Mutations in an antibody Fv modelled against a Nif11 family protein

A glutamate on a helix of the target, a Nif11 family protein from Thiobacillus sp., lay in the middle of the site examined here. To one side was a largely nonpolar helical surface, and to the other a cluster of acidic and basic side chains. All structures and binding effects described below were computed, and none was measured.

Target sequence, possibly a single domain of the protein: MLKAALERDTQNRPFEKSIKQFGEIVMAEPALLAKLEETRDANSFIATYCKLASEKGIHFTPDDMRIVVQEQKQGSNWVIPKAVLNIVRERF

Starting antibody Fv: VH: QVQLVQSGAEVKKPGSSVKVSCKVSGGSIDSMALNWVRQAPGQGLEWMGRIYPVMGKANYAQKFQGRVTITADESTSTAYMELSSLRSEDTAVYYCARLLRARELNIWGQGTMVTVSS VL: DIQMTQSPSSLSASVGDRVTITCQASQDISDSLNWYQHKPGKAPNLLISDASTLHTGVPSRFSGSGSGTHFTFTISSLQPEDIATYYCQHRDENLIVTFGQGTKLEIK

Co-folded model of the target and the binder:
């Protein structure tokens, strides 16, 4: 991932930093990944991701998530961890 | 659709080890937990442990702690359960399973008979 | 760990009978209890999630209820194909999975 592109994305869309921060927490806590694994469609995945992040004090909206998920399905998973994105790809 | 395909039946002597494989097809092992459950003849279902392959983390039932090792190989999309120091009481059918609450995501392998006899 | 105690351990009933199986958890698990059917020669089959949610494709004669520590599973009119062992199951917050000891159901 180009350093300049990451810095520009952070400046323009601060929710990407928050989404990435929560993704790192998910990869450290099997209980969080288990809750995401139980989701059955894109809307419930997004809602659950936002809810779990809010419980950790990390805030972003479902619309923020829809932007990131849409972009990541077509390319790099640098914002959302690959394992988490694979839940989306398997089901949506 | 995700399928879990297990290795074939095994006959083992007491004191040896067995390693059962579980290959995931039709999906990514990276995003799922794989559980191991056994049933001895005339007995109930008994959870042995689970791995999240992407994290490399396994968690074990207390009864099997120290004798069971659960691993996964993402490159071959295969999980493994190894049970050591086998006894006749370990004779059972061993299942790998994805134990999610949505029925279409609750998926079991076909089972592997392991017989421990002298 | 949470323990799940089923009752009865085995049961004989006639076709058409109402069958009730209970499961008691060692602590409050809210509605977080699932019911499985395990027929000889087949893998276990999930029938009911979250105490009472019947999955699509599962016959409507199967039902579940309860919350907290006491749960029931009911077959309203027993059919010959319902011969199986039935299990309650819970996964706790540490992802430890527990099955009840099972209830073997036979036809008289």
């Amino acid at each position: 991932m180009l350093k300049a592109a990451l810095e520009r994305d952070t400046q323009n869309r601060p929710f990407e930093k928050s989404i990435k921060q929560f993704g790192e927490i998910v990869m450290a806590e099997p209980a969080l990944l288990a809750k995401l694994e139980e989701t059955r469609d894109a809307n419930s995945f997004i809602a659950t991701y936002c809810k779990l992040a809010s419980e950790k004090g990390i805030h972003f909206t479902p619309d923020d998530m829809r932007i990131v998920v849409q972009e990541q399905k077509q390319g790099s998973n640098w914002v959302i961890p690959k394992a988490v994105l694979n839940i989306v790809r398997e089901r949506f | 659709q995700v399928q879990l395909v297990q290795s074939g039946a095994e006959v083992k002597k007491p004191g040896s080890s067995v390693k059962v494989s579980c290959k995931v097809s039709g999906g990514s092992i990276d995003s799922m937990a794989l559980n191991w459950v056994r049933q001895a003849p005339g007995q109930g279902l008994e959870w042995m442990g689970r791995i999240y392959p992407v994290m490399g983390k396994a968690n074990y039932a207390q009864k099997f702690q120290g004798r069971v090792t659960i691993t996964a190989d993402e490159s071959t999309s295969t999980a493994y359960m190894e049970l050591s120091s086998l006894r006749s009481e370990d004779t059972a059918v061993y299942y790998c399973a994805r134990l999610l609450r949505a029925r279409e995501l609750n998926i079991w392998g076909q089972g592997t008979m392991v017989t421990v006899s002298s | 760990d949470i323990q799940m105690t089923q009752s009865p351990s085995s049961l004989s009933a006639s076709v058409g009978d109402r069958v009730t199986i209970t499961c008691q958890a060692s602590q409050d698990i809210s509605d977080s209890l699932n019911w499985y059917q395990h027929k000889p020669g087949k893998a276990p089959n999930l029938l009911i999630s979250d105490a009472s949610t019947l999955h699509t494709g599962v016959p409507s004669r199967f039902s579940g209820s309860g919350s907290g520590t006491h749960f029931t599973f009911t077959i309203s009119s027993l059919q010959p194909e319902d011969i199986a062992t039935y299990y309650c199951q819970h996964r706790d917050e540490n992802l430890i999975v527990t099955f009840g000891q099972g209830t073997k159901l036979e036809i008289k």

Residues are numbered sequentially along each chain, without an antibody numbering scheme. Binder residues carry the prefix VH or VL, and residues without a prefix belong to the target. In the starting model, the central glutamate, E37, was contacted by VH A33, VH Y52, VH R98 and VH L100. CDR-H2 and CDR-L3 covered the nonpolar surface from M27 to A34, while CDR-H3 faced E38, R40, E90 and R91. Each design added one mutation to the best design so far and was compared with it.

The VH K57Y variant, set against the starting design, was predicted to be a stronger binder. The lysine in CDR-H2 had only grazed A28 and P30, whereas the tyrosine packed against P30. Aromatic rings stack well on proline, which may explain the gain, even though VH S31, VH Y52 and VH V54 lost their packing on I87, P30 and M27, respectively. The mutation was carried forward.

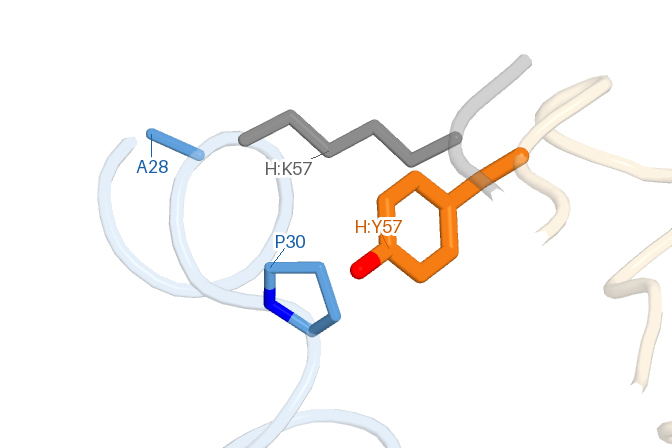
VH K57Y beside A28 and P30, with the old side chain in gray, the new one in orange and target residues in blue. The close-ups each come from a single predicted structure, whose polar contacts are dashed; a bond that most other predictions lack is treated as absent in the text.

According to the prediction, VH R101V in CDR-H3 would make binding much weaker. The arginine had packed on E38, formed a salt bridge with it and hydrogen-bonded to it through the backbone. Valine, short and uncharged, made only marginal contact with E38 and R40, and the backbone hydrogen bond from VH A33 to E37 also disappeared. New contacts, including a salt bridge from VL D50 to R40, apparently could not compensate.

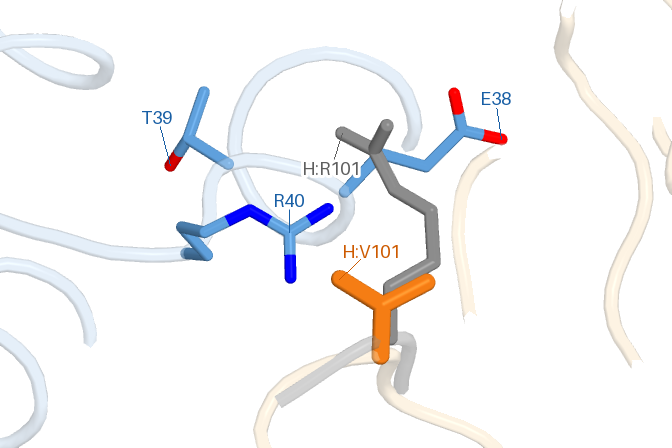
VH R101V with E38, T39 and R40, the old binder superimposed on the new pose.

VH R98K, at the base of CDR-H3, was predicted to impair binding severely. Lysine kept the positive charge and remained near the like-charged R91, but lost the arginine's salt bridge to E90. The longer reach and broad guanidinium group of arginine seemed necessary to make that pairing.

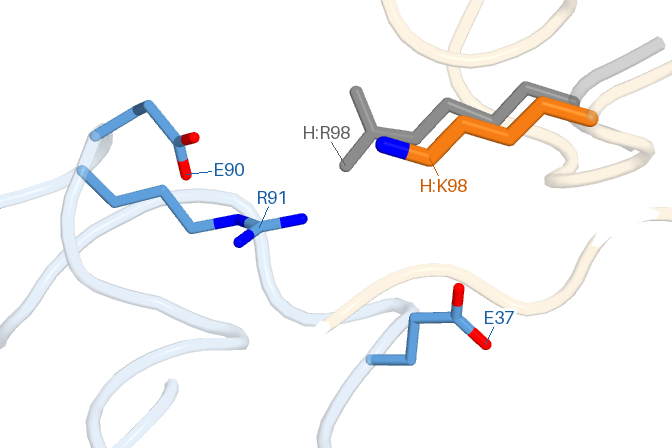
VH R98K with E37, E90 and R91.

VH E104F was computed to be strongly unfavorable for binding. The CDR-H3 glutamate had formed a salt bridge with R40, while phenylalanine found no stable contact with the target. The binder shifted, bringing VH D30 against K82 and N86 but breaking the links from VH A33 to E37 and from VH R98 to E90. The penalty may therefore have reflected the displacement as much as the missing charge.

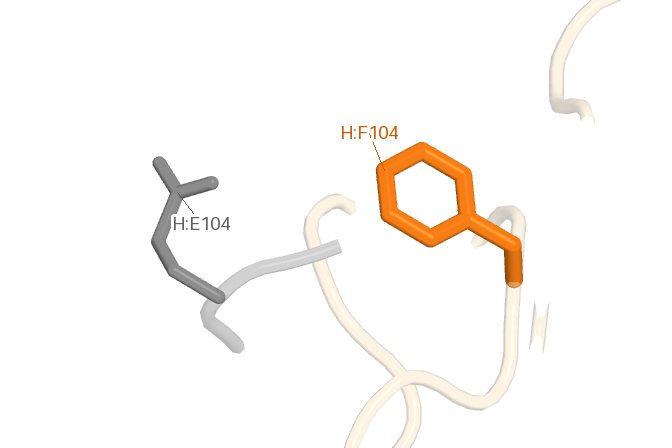
VH E104F, with the old binder superimposed on the new pose and no target residue near enough to be drawn.

All told, the VH L105F variant was predicted to bind the target more strongly. In the best design so far, this CDR-H3 leucine only brushed E90 and R91, and phenylalanine packed against both. A broad ring can lie along the aliphatic parts of charged side chains and against a guanidinium group, a plausible source of the gain. This mutation was retained alongside VH K57Y.

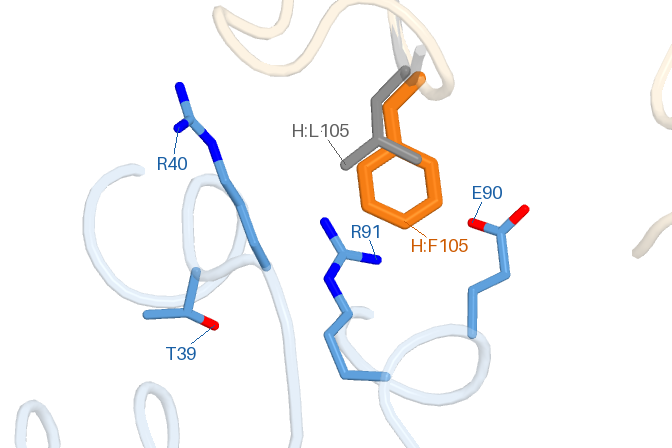
VH L105F with T39, R40, E90 and R91.

For the VL L95G variant, binding was expected to be far weaker than that of the best design so far. The CDR-L3 leucine had covered P30, A31 and A34, whereas glycine kept only a faint contact with A34. Contacts around E37 and E38 also rearranged, with VH A33 losing its hydrogen bond to E37. The small nonpolar residues on this helix appeared to need a sizeable hydrophobic partner.

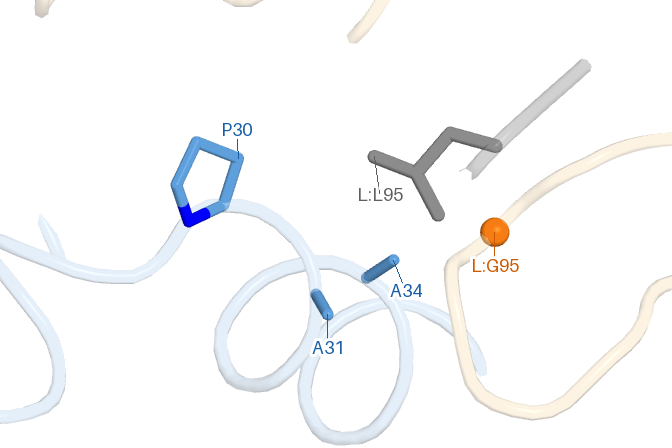
VL L95G with P30, A31 and A34.

Compared with the best design so far, the VH Y52F variant was a weaker binder in the model. The CDR-H2 tyrosine had packed on L33, A34, E37 and I87 and donated a hydrogen bond to E37. Phenylalanine kept only the packing on L33 and A34. Because the side chains differ by just a hydroxyl, the result suggested that the bond to E37 was useful and helped seat the ring.

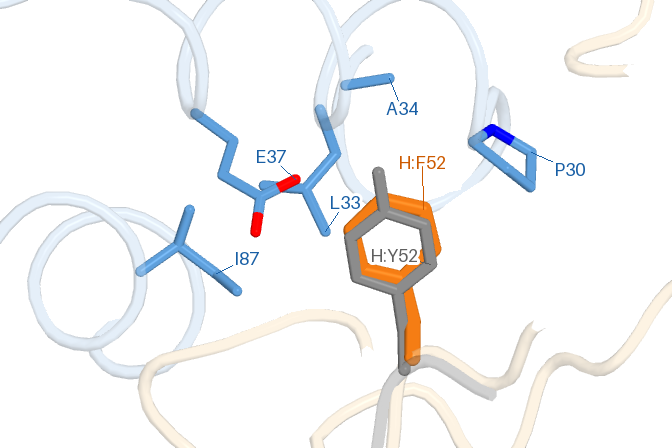
VH Y52F with P30, L33, A34, E37 and I87.

The prediction for VH M55F, also in CDR-H2, was that it would greatly weaken binding. Phenylalanine preserved the methionine's packing on M27 and L33 and additionally reached A83, so the contacts did not explain the result. A large, rigid ring may have fitted this recess poorly.

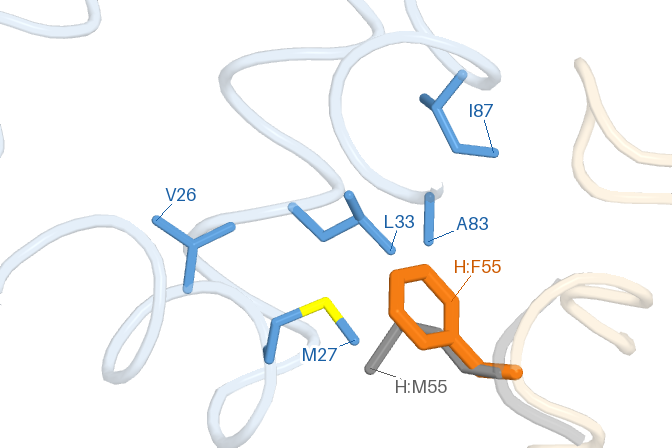
VH M55F with V26, M27, L33, A83 and I87.

VH S31V in CDR-H1 was expected to cause a large loss of binding. Serine had sat lightly against N86, I87 and E90. Valine packed on N86, but VH Y52 lost its packing on E37. These modest changes did not readily account for the size of the effect, although a branched nonpolar group may have been ill suited to such polar surroundings.

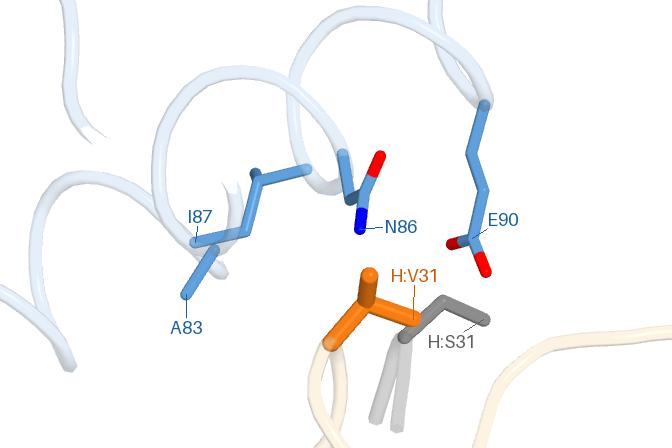
VH S31V with A83, N86, I87 and E90.

The modelled effect of VH L100Q on binding was highly unfavorable. The CDR-H3 leucine had packed on both E37 and E38. Glutamine stayed against E37 and hydrogen-bonded to its backbone, but no longer packed on E38, and VH Y52 lost its hydrogen bond to E37 and its packing on E37 and I87. The new polar contact thus seemed to come at the expense of the surrounding arrangement.

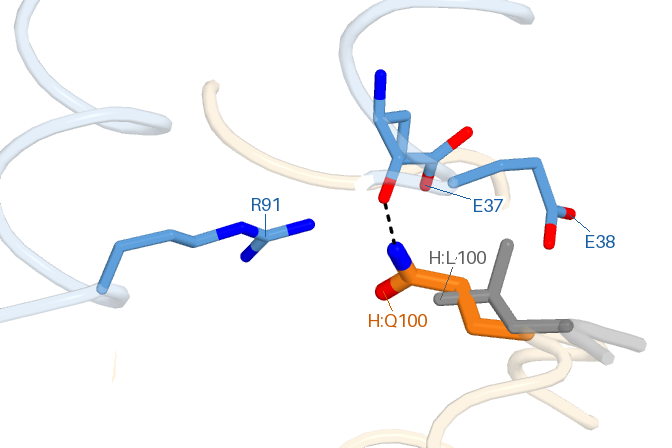
VH L100Q with E37, E38 and R91.

Overall, the VH L100F variant was predicted to bind much more weakly. No reliable pose was obtained, so the phenylalanine's contacts could not be compared with the leucine's packing on E37 and E38. Taken with the glutamine result, this suggested that the position depended on the size and shape of leucine as well as its nonpolar character.

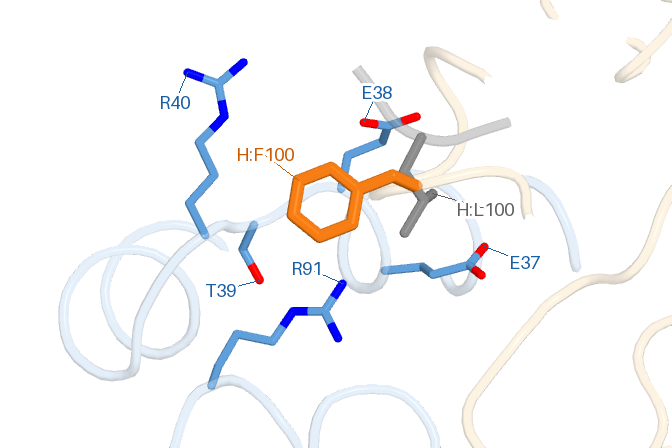
VH L100F superimposed on the earlier design's pose, with E37, E38, T39, R40 and R91.

With VH R98I, the expected binding fell far below that of the best design so far. Isoleucine made no persistent target contact, removing both the salt bridge to E90 and the like-charge approach to R91. VH S31 gained a hydrogen bond to E90, while VH Y52 lost its packing on I87. As with lysine, the missing salt bridge was the likely cause, and relieving the repulsion did not offset it.

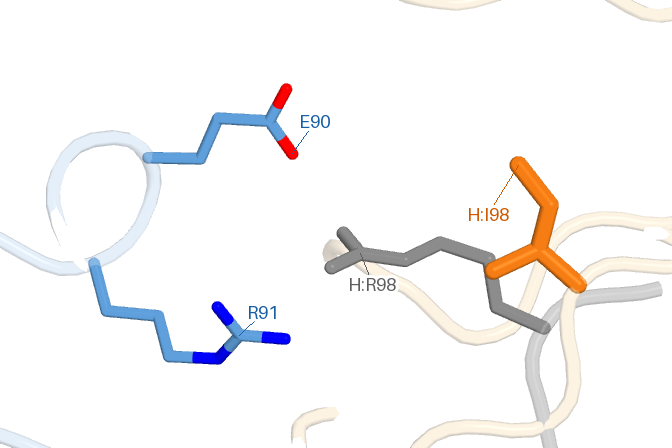
VH R98I with E90 and R91.

The VH F105R variant was computed to be a weaker binder than the best design so far. In place of the ring's packing on E90 and R91, arginine hydrogen-bonded to the backbone of E37, E38 and T39, bringing its charge close to R40 and R91. VH E104 regained a salt bridge to R40, but those from VH R98 to E90 and from VH R101 to E38 were lost. The added hydrogen bonds apparently did not cover these costs.

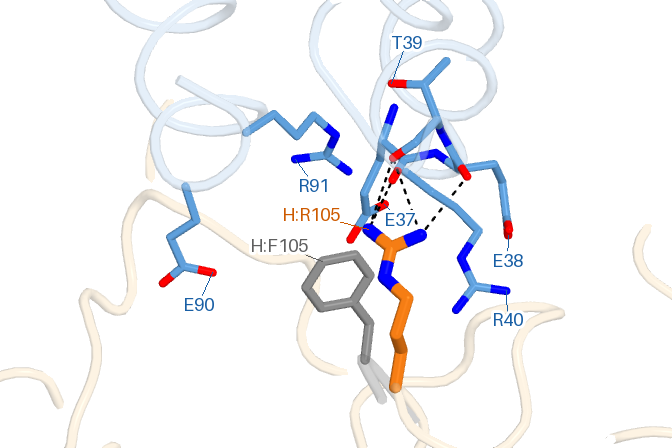
VH F105R with E37, E38, T39, R40, E90 and R91.

By the calculation, VH F105Q would make binding much weaker. Glutamine scarcely reached E90 and R91, where phenylalanine had packed, and a new contact between VH M55 and P30 did not rescue the design. Together with the leucine and arginine results, this pointed to a preference for a broad aromatic surface despite the charged neighbors.

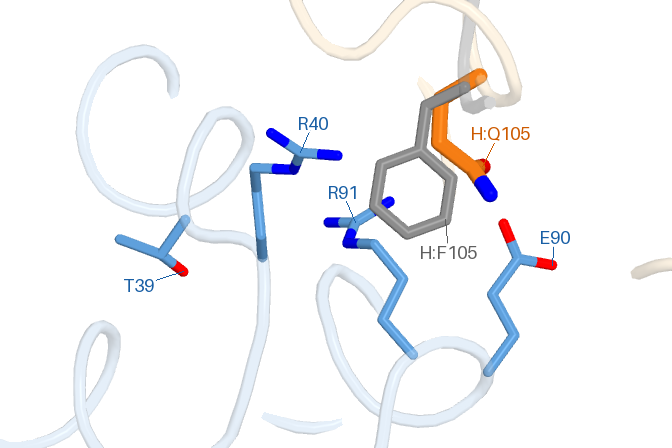
VH F105Q with T39, R40, E90 and R91.

VH Y57D was predicted to reduce binding sharply. Aspartate made only glancing contact with P30, against which the tyrosine had packed. Like the original lysine, it offered a charged group and no ring, consistent with the proline favoring an aromatic partner.

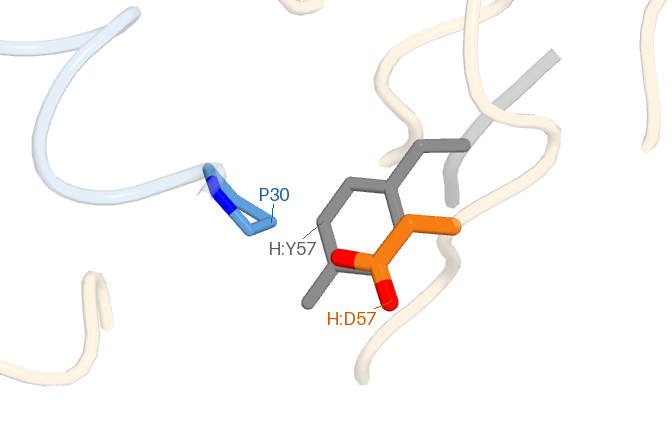
VH Y57D with P30.

VH V54H in CDR-H2 was computed to be unfavorable for binding. Valine had packed on A83 and I87, whereas histidine kept only the contact with A83. The larger, more polar imidazole presumably matched this small hydrophobic patch less well.

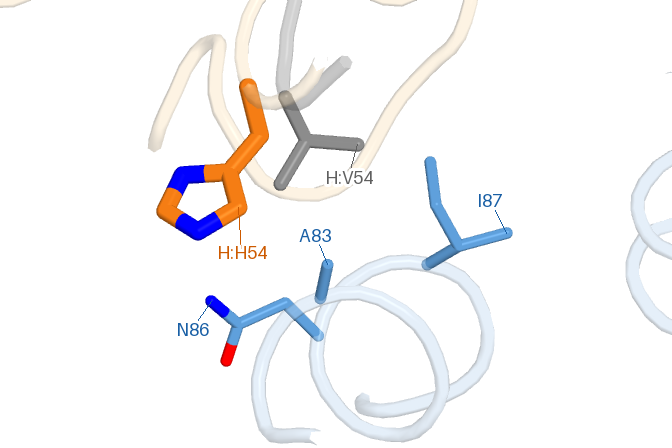
VH V54H with A83, N86 and I87.

On balance, the VH Y52L variant bound the target more weakly in the model. Leucine packed on L33, A34 and E37 but lacked the tyrosine's hydrogen bond to E37 and its contact with I87, the same features that phenylalanine had lost. VH R50 formed a new salt bridge with E37, while VH R101 lost its packing and backbone hydrogen bond at E38. Nonpolar contact alone again appeared unable to replace tyrosine.

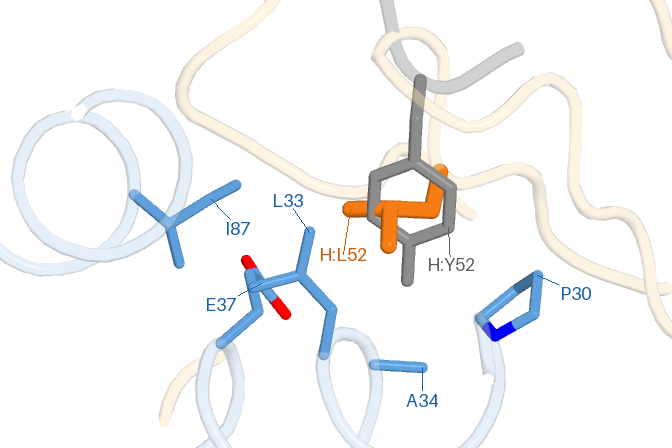
VH Y52L with P30, L33, A34, E37 and I87.

For the VH M55I variant, binding was expected to be about on par with that of the best design so far. Isoleucine packed on M27 and L33 just as methionine had. In light of the phenylalanine result, the position seemed to accept aliphatic side chains of similar size. With no clear gain, methionine was kept.

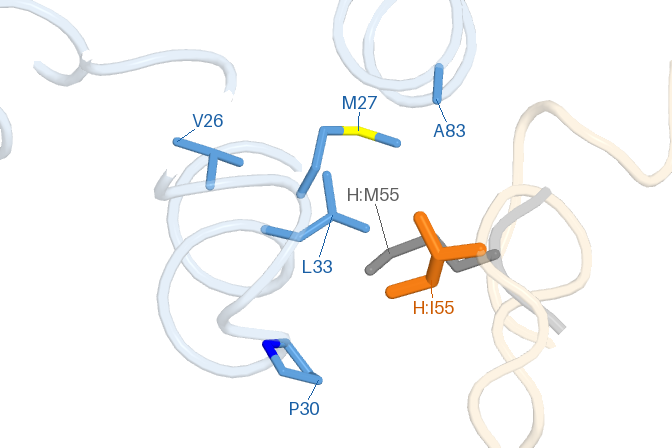
VH M55I with V26, M27, P30, L33 and A83.

The best design overall was VH K57Y+L105F, with VL unchanged. Its interface was modelled with confidence, and it was predicted to bind more strongly than the starting design.

Final sequence: VH: QVQLVQSGAEVKKPGSSVKVSCKVSGGSIDSMALNWVRQAPGQGLEWMGRIYPVMGYANYAQKFQGRVTITADESTSTAYMELSSLRSEDTAVYYCARLLRAREFNIWGQGTMVTVSS VL: DIQMTQSPSSLSASVGDRVTITCQASQDISDSLNWYQHKPGKAPNLLISDASTLHTGVPSRFSGSGSGTHFTFTISSLQPEDIATYYCQHRDENLIVTFGQGTKLEIK

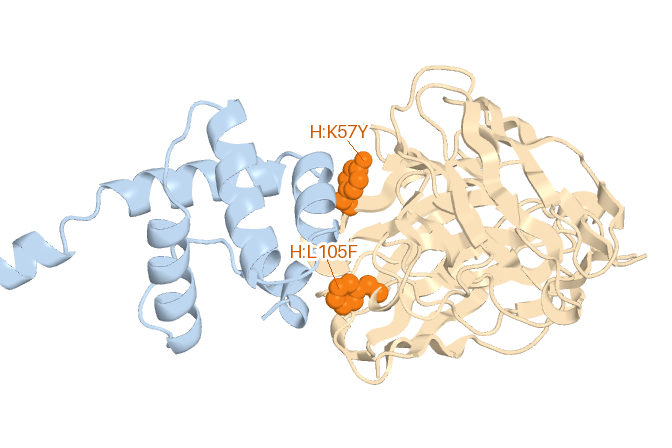
The whole final complex, with the target in pale blue, the binder in pale orange and the side chains of VH K57Y+L105F as orange spheres.

The predictions favored a binder that held the target's central glutamates precisely. E37 was best served by hydrogen bonds from VH Y52 and the VH A33 backbone, with leucine at VH 100 lying across E37 and E38. Arginines at VH 101 and VH 98 supplied salt bridges to E38 and E90, and lysine was no substitute at VH 98. VL R91 also paired with E38 but was not varied. Glutamate was preferred to phenylalanine at VH 104, although its salt bridge to R40 did not persist in the final model.

Around this core, the predictions favored well-fitted packing: tyrosine at VH 57 on P30, phenylalanine at VH 105 on E90 and R91, leucine at VL 95 over P30, A31 and A34, valine at VH 54 on A83 and I87, and methionine or isoleucine at VH 55 on M27 and L33. Both predicted gains came from placing an aromatic ring where a side chain had made only loose contact. The changes to avoid were rings at the already packed VH 54, VH 55 and VH 100, valine in place of the small, polar VH S31, and mutations that stripped away nonpolar packing or traded it for polar or charged groups.